Antibody edits at a charged and hydrophobic site on a cupin domain

The site posed a mixed chemical problem: an antibody had to accommodate a helix bearing lysine and arginines, an acidic loop, and nonpolar side chains on nearby strands. The target was a cupin type-2 domain-containing protein from Chromatiaceae. All structures and binding effects described here were computed, and none was measured.

Target sequence: MQIEHWHSDHDGPLSELALRHKLERRGYKVSRYVYSPGMFFPAHDHADDKIDAILSGCFRITMQGQEAVLEAGDFVVVPKHVMHTAEVVGDEPVVCFDAVRAS

Starting antibody Fv: VH: EVQLVESGGGLVQPGGSLRLSCAASGFTFSDYEMHWVRQAPGQGLEWVAYISPEYGGKSYADSVKGRFTISADTSKNTAYLQMNSLRAEDTAVYYCAREIVPEDPDYSGNALDYWGQGTLVTVSS VL: DIQMTQSPSSLSASVGDRVTITCRASQSFFNDLAWYQQKPGKAPKLLIYSTSILQSGVPSRFSGSRSGTDFTLTISSLQPEDFATYYCQQQDFFTDKFTFGQGTKVEIK

Residues were numbered sequentially along each chain. Antibody residues are labelled heavy-chain or light-chain, and the residues they contact belong to the target. Each design was compared with the parent sequence, the best found up to that point.

The first design carried light-chain Thr95Ser/Asp96Glu. Thr95 had grazed His10, while Asp96 had formed salt bridges with Lys22, Arg25 and Arg26 and lain near the like-charged Asp11. The design was predicted to bind better and became the parent sequence. Both new residues kept these contacts, and light-chain Phe93 gained packing and a backbone hydrogen bond with Lys22. The longer glutamate may have reached the basic cluster more comfortably, but the two edits were not separated.

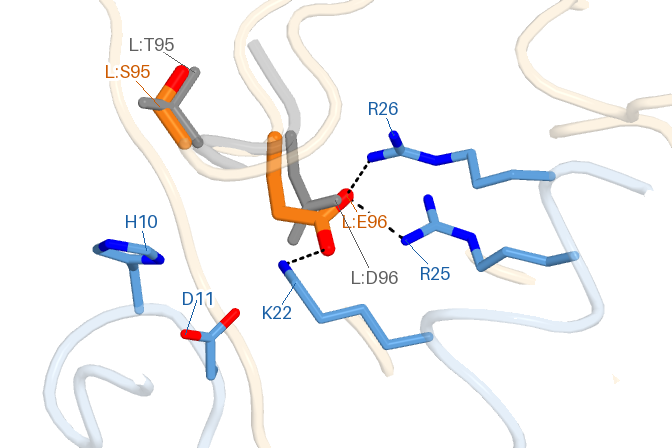
Light-chain Thr95Ser/Asp96Glu near target His10, Asp11, Lys22, Arg25 and Arg26, with old side chains gray, new ones orange and target residues blue. Here and below, any dashes link polar atoms that lie close in one sampled model; the description keeps to bonds found in a majority of the models.

Light-chain Phe30Leu replaced a ring that lay against Tyr28, Asp49, Ile51 and Val77, in a residue whose backbone bonded to Arg101. Computed binding went up, and the edit was kept. Leucine retained only Ile51 and Val77. A smaller hydrophobe may have fitted more easily, although the contacts alone did not explain the gain.

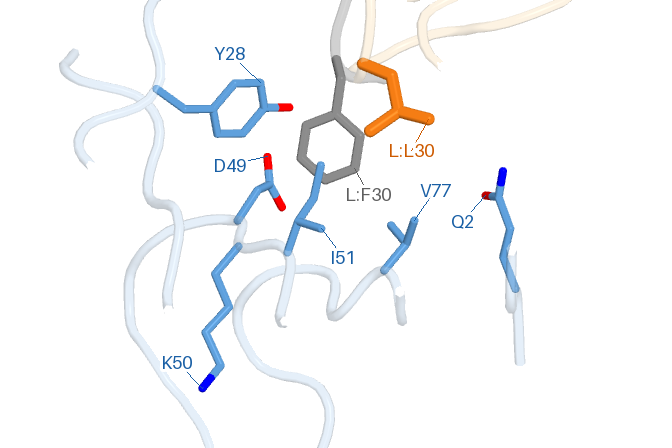
Light-chain Phe30Leu with target Tyr28, Asp49, Ile51 and Val77.

Heavy-chain Tyr55Phe removed the hydroxyl from a ring resting on Leu17, Ala18 and His21. Predicted binding was essentially unchanged, so the parent sequence stood. Phenylalanine covered the same residues, suggesting that the hydroxyl contributed little.

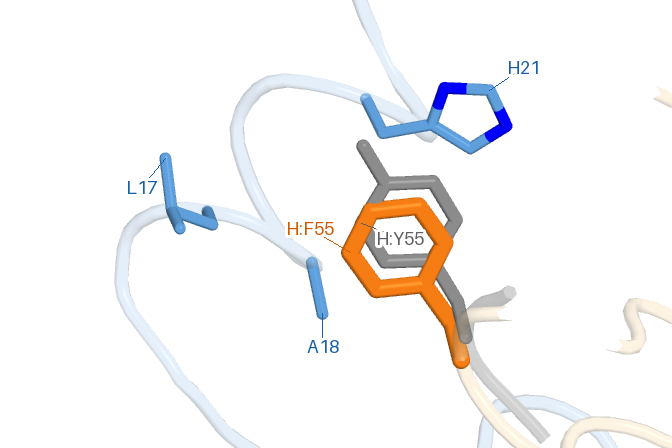
Heavy-chain Tyr55Phe with target Leu17, Ala18 and His21.

Light-chain Asp32Glu/Ser95Phe altered an acid paired with Arg101 and a serine at the edge of His10. The design was about as likely to bind, by the model, and was not adopted. Glu32 kept the salt bridge and added packing on Arg101, while Phe95 settled against His7 and His10. The extra contact brought no evident net benefit.

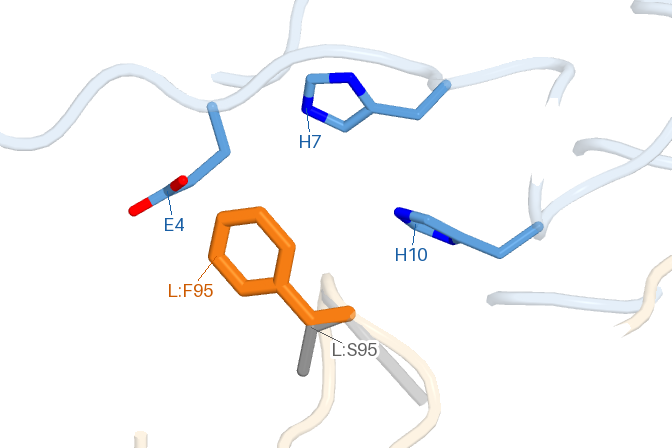
Light-chain Ser95Phe with target Glu4, His7 and His10.

Heavy-chain Tyr55Phe/Asp106Leu/Asn110Tyr was combined with light-chain Gln91Gly. Tyr55 had rested on the helix, Asp106 had paired with Lys29, Asn110 had lacked a stable contact, and Gln91 had hydrogen-bonded to Arg26. This design was predicted to bind much more tightly, and all four edits entered the parent sequence.

Phe55 kept its packing, Leu106 gave up the salt bridge, and Gly91 made no lasting contact. Tyr110 hydrogen-bonded to Arg25 and lay against both Arg25 and Arg26. Arg26 also gained a salt bridge with light-chain Asp32 and a bond to the light-chain Leu30 backbone, while heavy-chain Tyr50 met Arg25. Aromatic rings suit arginine's flat guanidinium group, and removing the glutamine may have freed Arg26 for new partners. No single edit could be credited, though Tyr55Phe alone had been neutral.

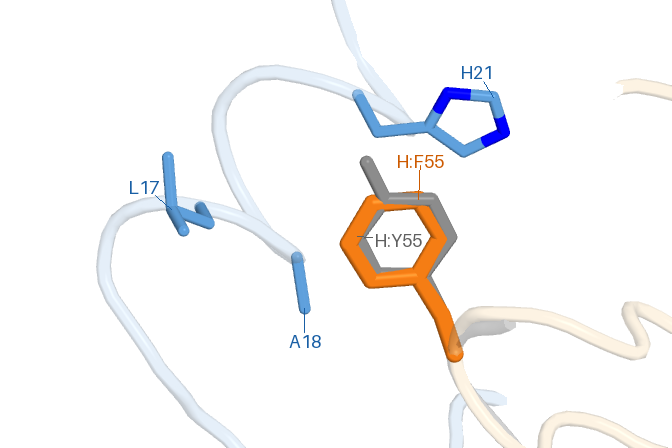
Heavy-chain Tyr55Phe with target Leu17, Ala18 and His21.

Heavy-chain Phe55Tyr/Gly57Phe/Tyr110Ile came with light-chain Ser95Thr. Phe55 had covered the helix, Gly57 had skirted the loop from His10 to Gly12, Tyr110 had engaged Arg25 and Arg26, and Ser95 had brushed His10. The design was far less likely to bind, by the model, and was discarded. No reliable complex emerged. Since two edits restored previously tolerated residues, bulk at position 57 or loss of the ring at 110 seemed the likelier cause.

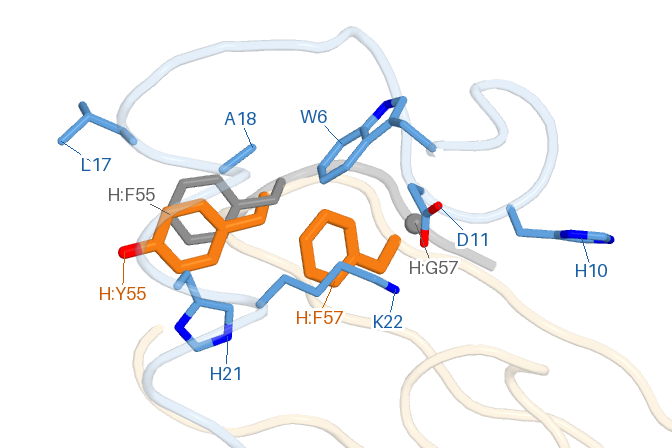
Heavy-chain Phe55Tyr/Gly57Phe with target His10, Asp11, Leu17, Ala18 and His21.

Heavy-chain Leu106Thr changed a residue in glancing contact with Gly27, Lys29 and Arg101. Computed binding held about level, and leucine was retained. Threonine only brushed Gly27 and Arg101, consistent with a peripheral position.

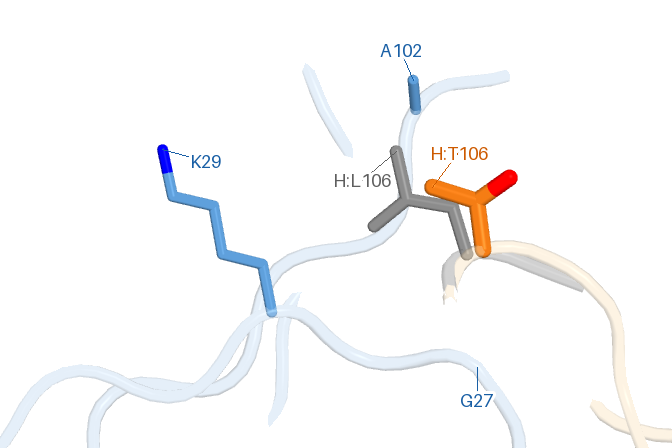
Heavy-chain Leu106Thr with target Gly27, Lys29 and Ala102.

Heavy-chain Gly57Gln/Gly109Glu was joined to light-chain Phe29Gln/Phe94Tyr. Gly57 had bordered the acidic loop, and Gly109 had bonded to Arg25 backbone to backbone. Phe29 had covered Ile51 and Val77, and Phe94 had covered Glu4, Phe75 and Val77. Expected to be a much weaker binder, the design was dropped. Its placement was too uncertain to assign contacts. Crowding at the glycines or polar groups on the hydrophobic patch could have been responsible.

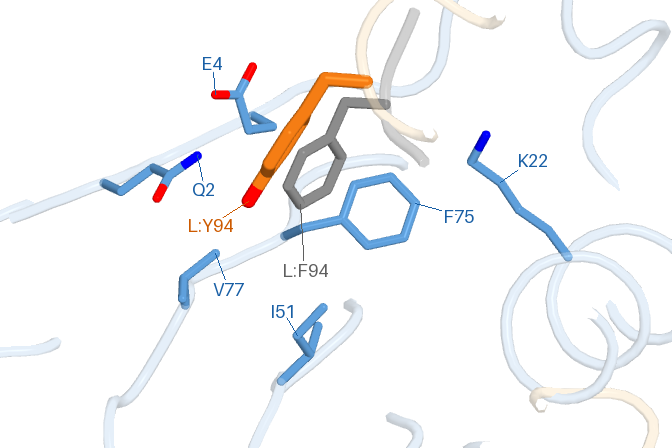
Light-chain Phe94Tyr, overlaid on the earlier pose, with target Glu4, Ile51, Phe75 and Val77.

Heavy-chain Glu33Asp/Tyr50Ile shortened two neighbours of Arg25. Glu33 had formed a salt bridge with it and a hydrogen bond with His21, and Tyr50 had lain against it. Computed binding fell sharply, leaving the parent sequence in place. Asp33 only grazed Arg25 and Arg26, and Ile50 only grazed Arg26. The light-chain bonds from Leu30 and Asp32 to Arg26 also disappeared. Charge without sufficient reach, loss of the ring, or both probably loosened the network.

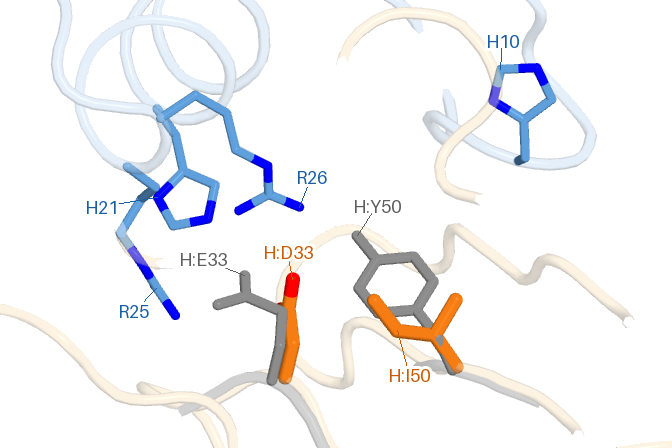
Heavy-chain Glu33Asp/Tyr50Ile with target His10, His21, Arg25 and Arg26.

Light-chain Phe29Glu/Phe94Leu replaced the rings that together covered Ile51, Phe75 and Val77. The design was predicted to bind far worse and was set aside. Glu29 left the patch and merely brushed Arg26, while Leu94 kept Glu4 and Phe75 but lost Val77. A carboxylate is costly to bury against nonpolar residues, and the pair probably left this surface poorly covered.

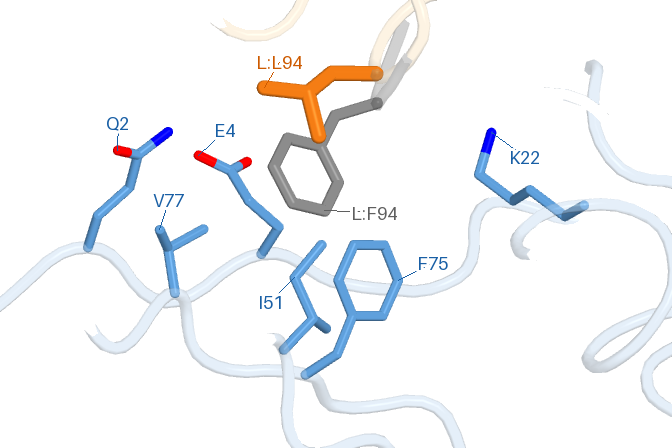
Light-chain Phe94Leu with target Glu4, Ile51, Phe75 and Val77.

Heavy-chain Lys58Pro was paired with light-chain Asp32Tyr. Lys58 had shared a backbone hydrogen bond with His10, and Asp32 had bridged Arg26 and Arg101. The pair was predicted to bind much more weakly and was not kept. Pro58 only skimmed Asp9 and His10. Tyr32 hydrogen-bonded to Arg101 without a salt bridge, and heavy-chain Glu99 switched from Arg25 to Arg26. Proline lacks a backbone NH and tyrosine lacks a charge, so either could have contributed.

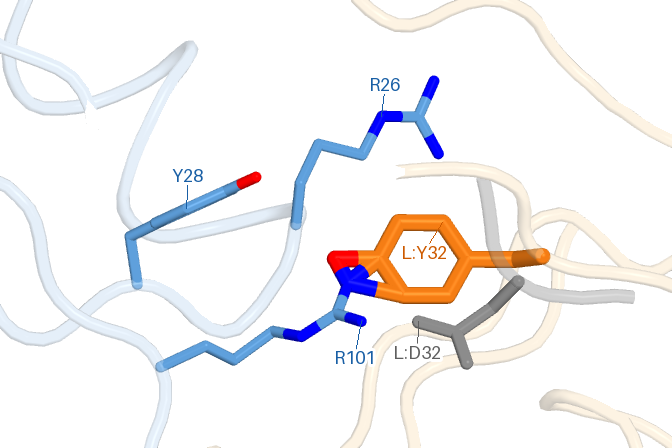
Light-chain Asp32Tyr with target Arg26, Tyr28 and Arg101.

Light-chain Phe93Trp enlarged a ring seated among Lys22, Leu23, Arg26, Ile51 and Phe75. This single edit made the design far less likely to bind, by the model, and phenylalanine stayed. Tryptophan kept those contacts and added a hydrogen bond to the Lys22 backbone. However, light-chain Phe94 lost Val77 and heavy-chain Tyr50 lost Arg25, suggesting that the larger ring displaced other parts of the interface.

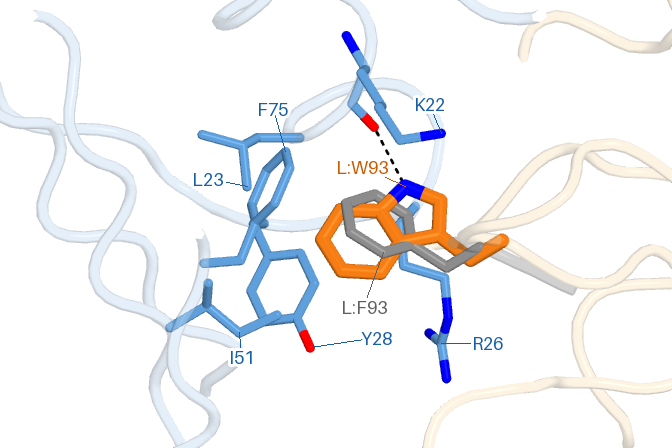
Light-chain Phe93Trp with target Lys22, Leu23, Arg26, Ile51 and Phe75.

Heavy-chain Gly109Trp/Tyr110Trp accompanied light-chain Phe29Met/Phe94Val. The heavy-chain residues had bonded to Arg25, and the light-chain rings had covered the strand patch. Computed binding went down steeply, and the edits were rejected. The antibody shifted, with Trp109 against His21, Glu24 and Arg25, and Trp110 against Arg25. Met29 and Val94 found no stable partners, and light-chain Asp32 lost both its arginines. New contact on the helix apparently could not offset these losses.

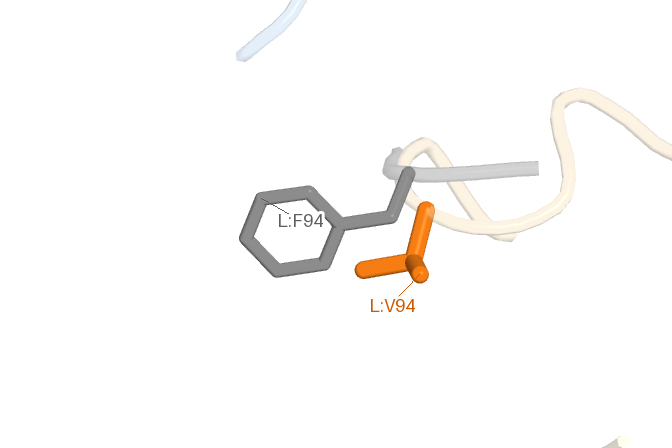
Light-chain Phe94Val, with the old binder overlaid on the new pose and no target residue near enough to draw.

Heavy-chain Leu106Phe/Tyr110Leu was tested with light-chain Phe93Tyr/Phe94Val. Leu106 had been peripheral, Tyr110 had engaged Arg25 and Arg26, and the phenylalanines had sat against the nonpolar surface around Phe75. The result was expected to be a far weaker binder and was not carried forward. No dependable binding geometry was found. Altering three interface rings together was a plausible cause, but their effects could not be distinguished.

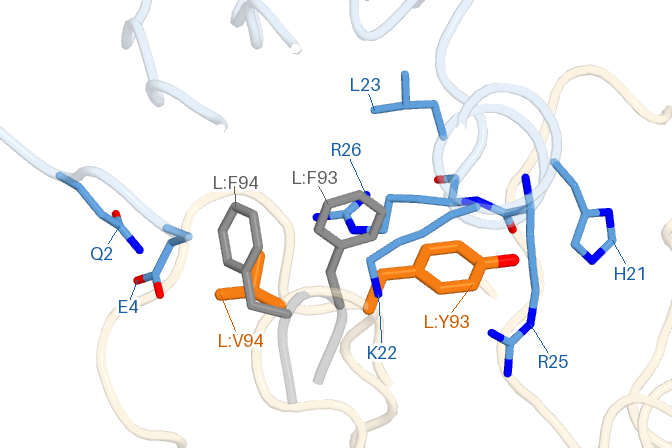
Light-chain Phe93Tyr/Phe94Val, overlaid on the earlier pose, with target Glu4, Lys22, Leu23 and Arg26.

Heavy-chain Phe55Tyr/Gly57Val/Tyr107Trp/Ser108Leu changed the ring on Leu17, Ala18 and His21, along with residues that lightly touched the acidic loop (Gly57) or the region around Gly27 (Tyr107 and Ser108). It was predicted to bind much worse, and the parent sequence remained. Tyr55 moved to His21 and Arg25, Val57 met Arg25, Trp107 brushed Arg26, and Leu108 lay against Arg26, Tyr28 and Arg101. Heavy-chain Glu33 lost His21 and gained Arg26. The added bulk may have pushed the heavy chain out of register with the helix.

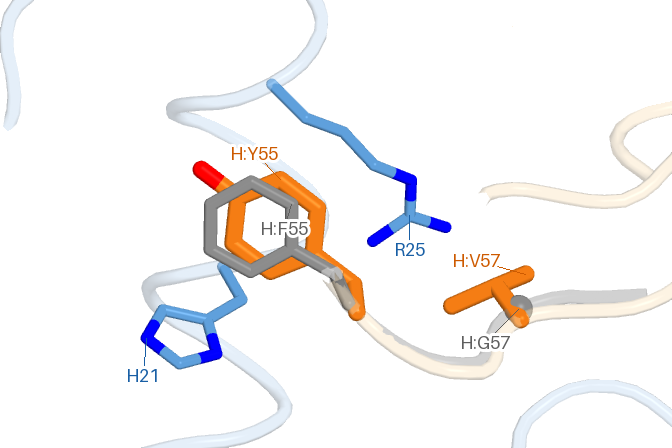
Heavy-chain Phe55Tyr/Gly57Val, with the old binder overlaid on the new pose, near target His21 and Arg25.

The best design overall was the fifth, carrying heavy-chain Tyr55Phe/Asp106Leu/Asn110Tyr and light-chain Phe30Leu/Gln91Gly/Thr95Ser/Asp96Glu. It was predicted to bind far better than the starting antibody, with a confidently modelled interface.

Final sequence: VH: EVQLVESGGGLVQPGGSLRLSCAASGFTFSDYEMHWVRQAPGQGLEWVAYISPEFGGKSYADSVKGRFTISADTSKNTAYLQMNSLRAEDTAVYYCAREIVPEDPLYSGYALDYWGQGTLVTVSS VL: DIQMTQSPSSLSASVGDRVTITCRASQSFLNDLAWYQQKPGKAPKLLIYSTSILQSGVPSRFSGSRSGTDFTLTISSLQPEDFATYYCQQGDFFSEKFTFGQGTKVEIK

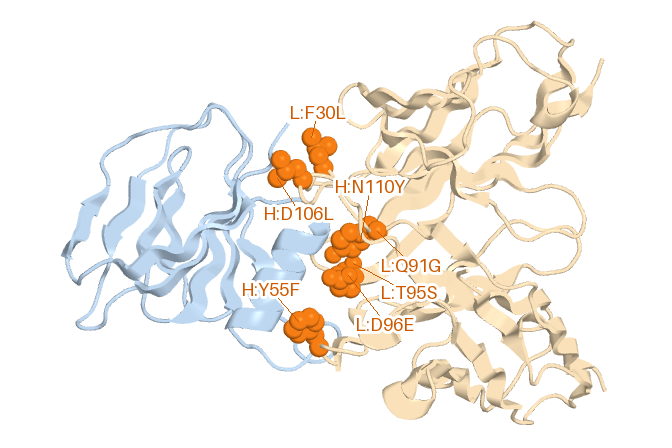
The final complex, with the target pale blue, the binder pale orange and side chains that differ from the start as orange spheres.

The predictions favored surrounding the target's basic residues with acids and aromatic rings. Heavy-chain Glu33, Glu99, Tyr50 and Tyr110 converged on Arg25, light-chain Glu96 paired with Lys22 and Arg25, and light-chain Asp32 bridged Arg26 and Arg101. The nonpolar surface of Leu23, Ile51, Phe75 and Val77 was best served by light-chain phenylalanines at 29, 93 and 94, with leucine at 30 and glycine at 91 in the best design. Heavy-chain position 55 accepted either phenylalanine or tyrosine, and 106 either leucine or threonine.

The clearest edit to avoid was tryptophan at light-chain 93. Evidence from combined edits also argued against adding side chains at heavy-chain Gly57 or Gly109, placing proline at heavy-chain 58, shortening or removing the acids and rings around the arginines, and putting smaller or polar residues on the hydrophobic patch.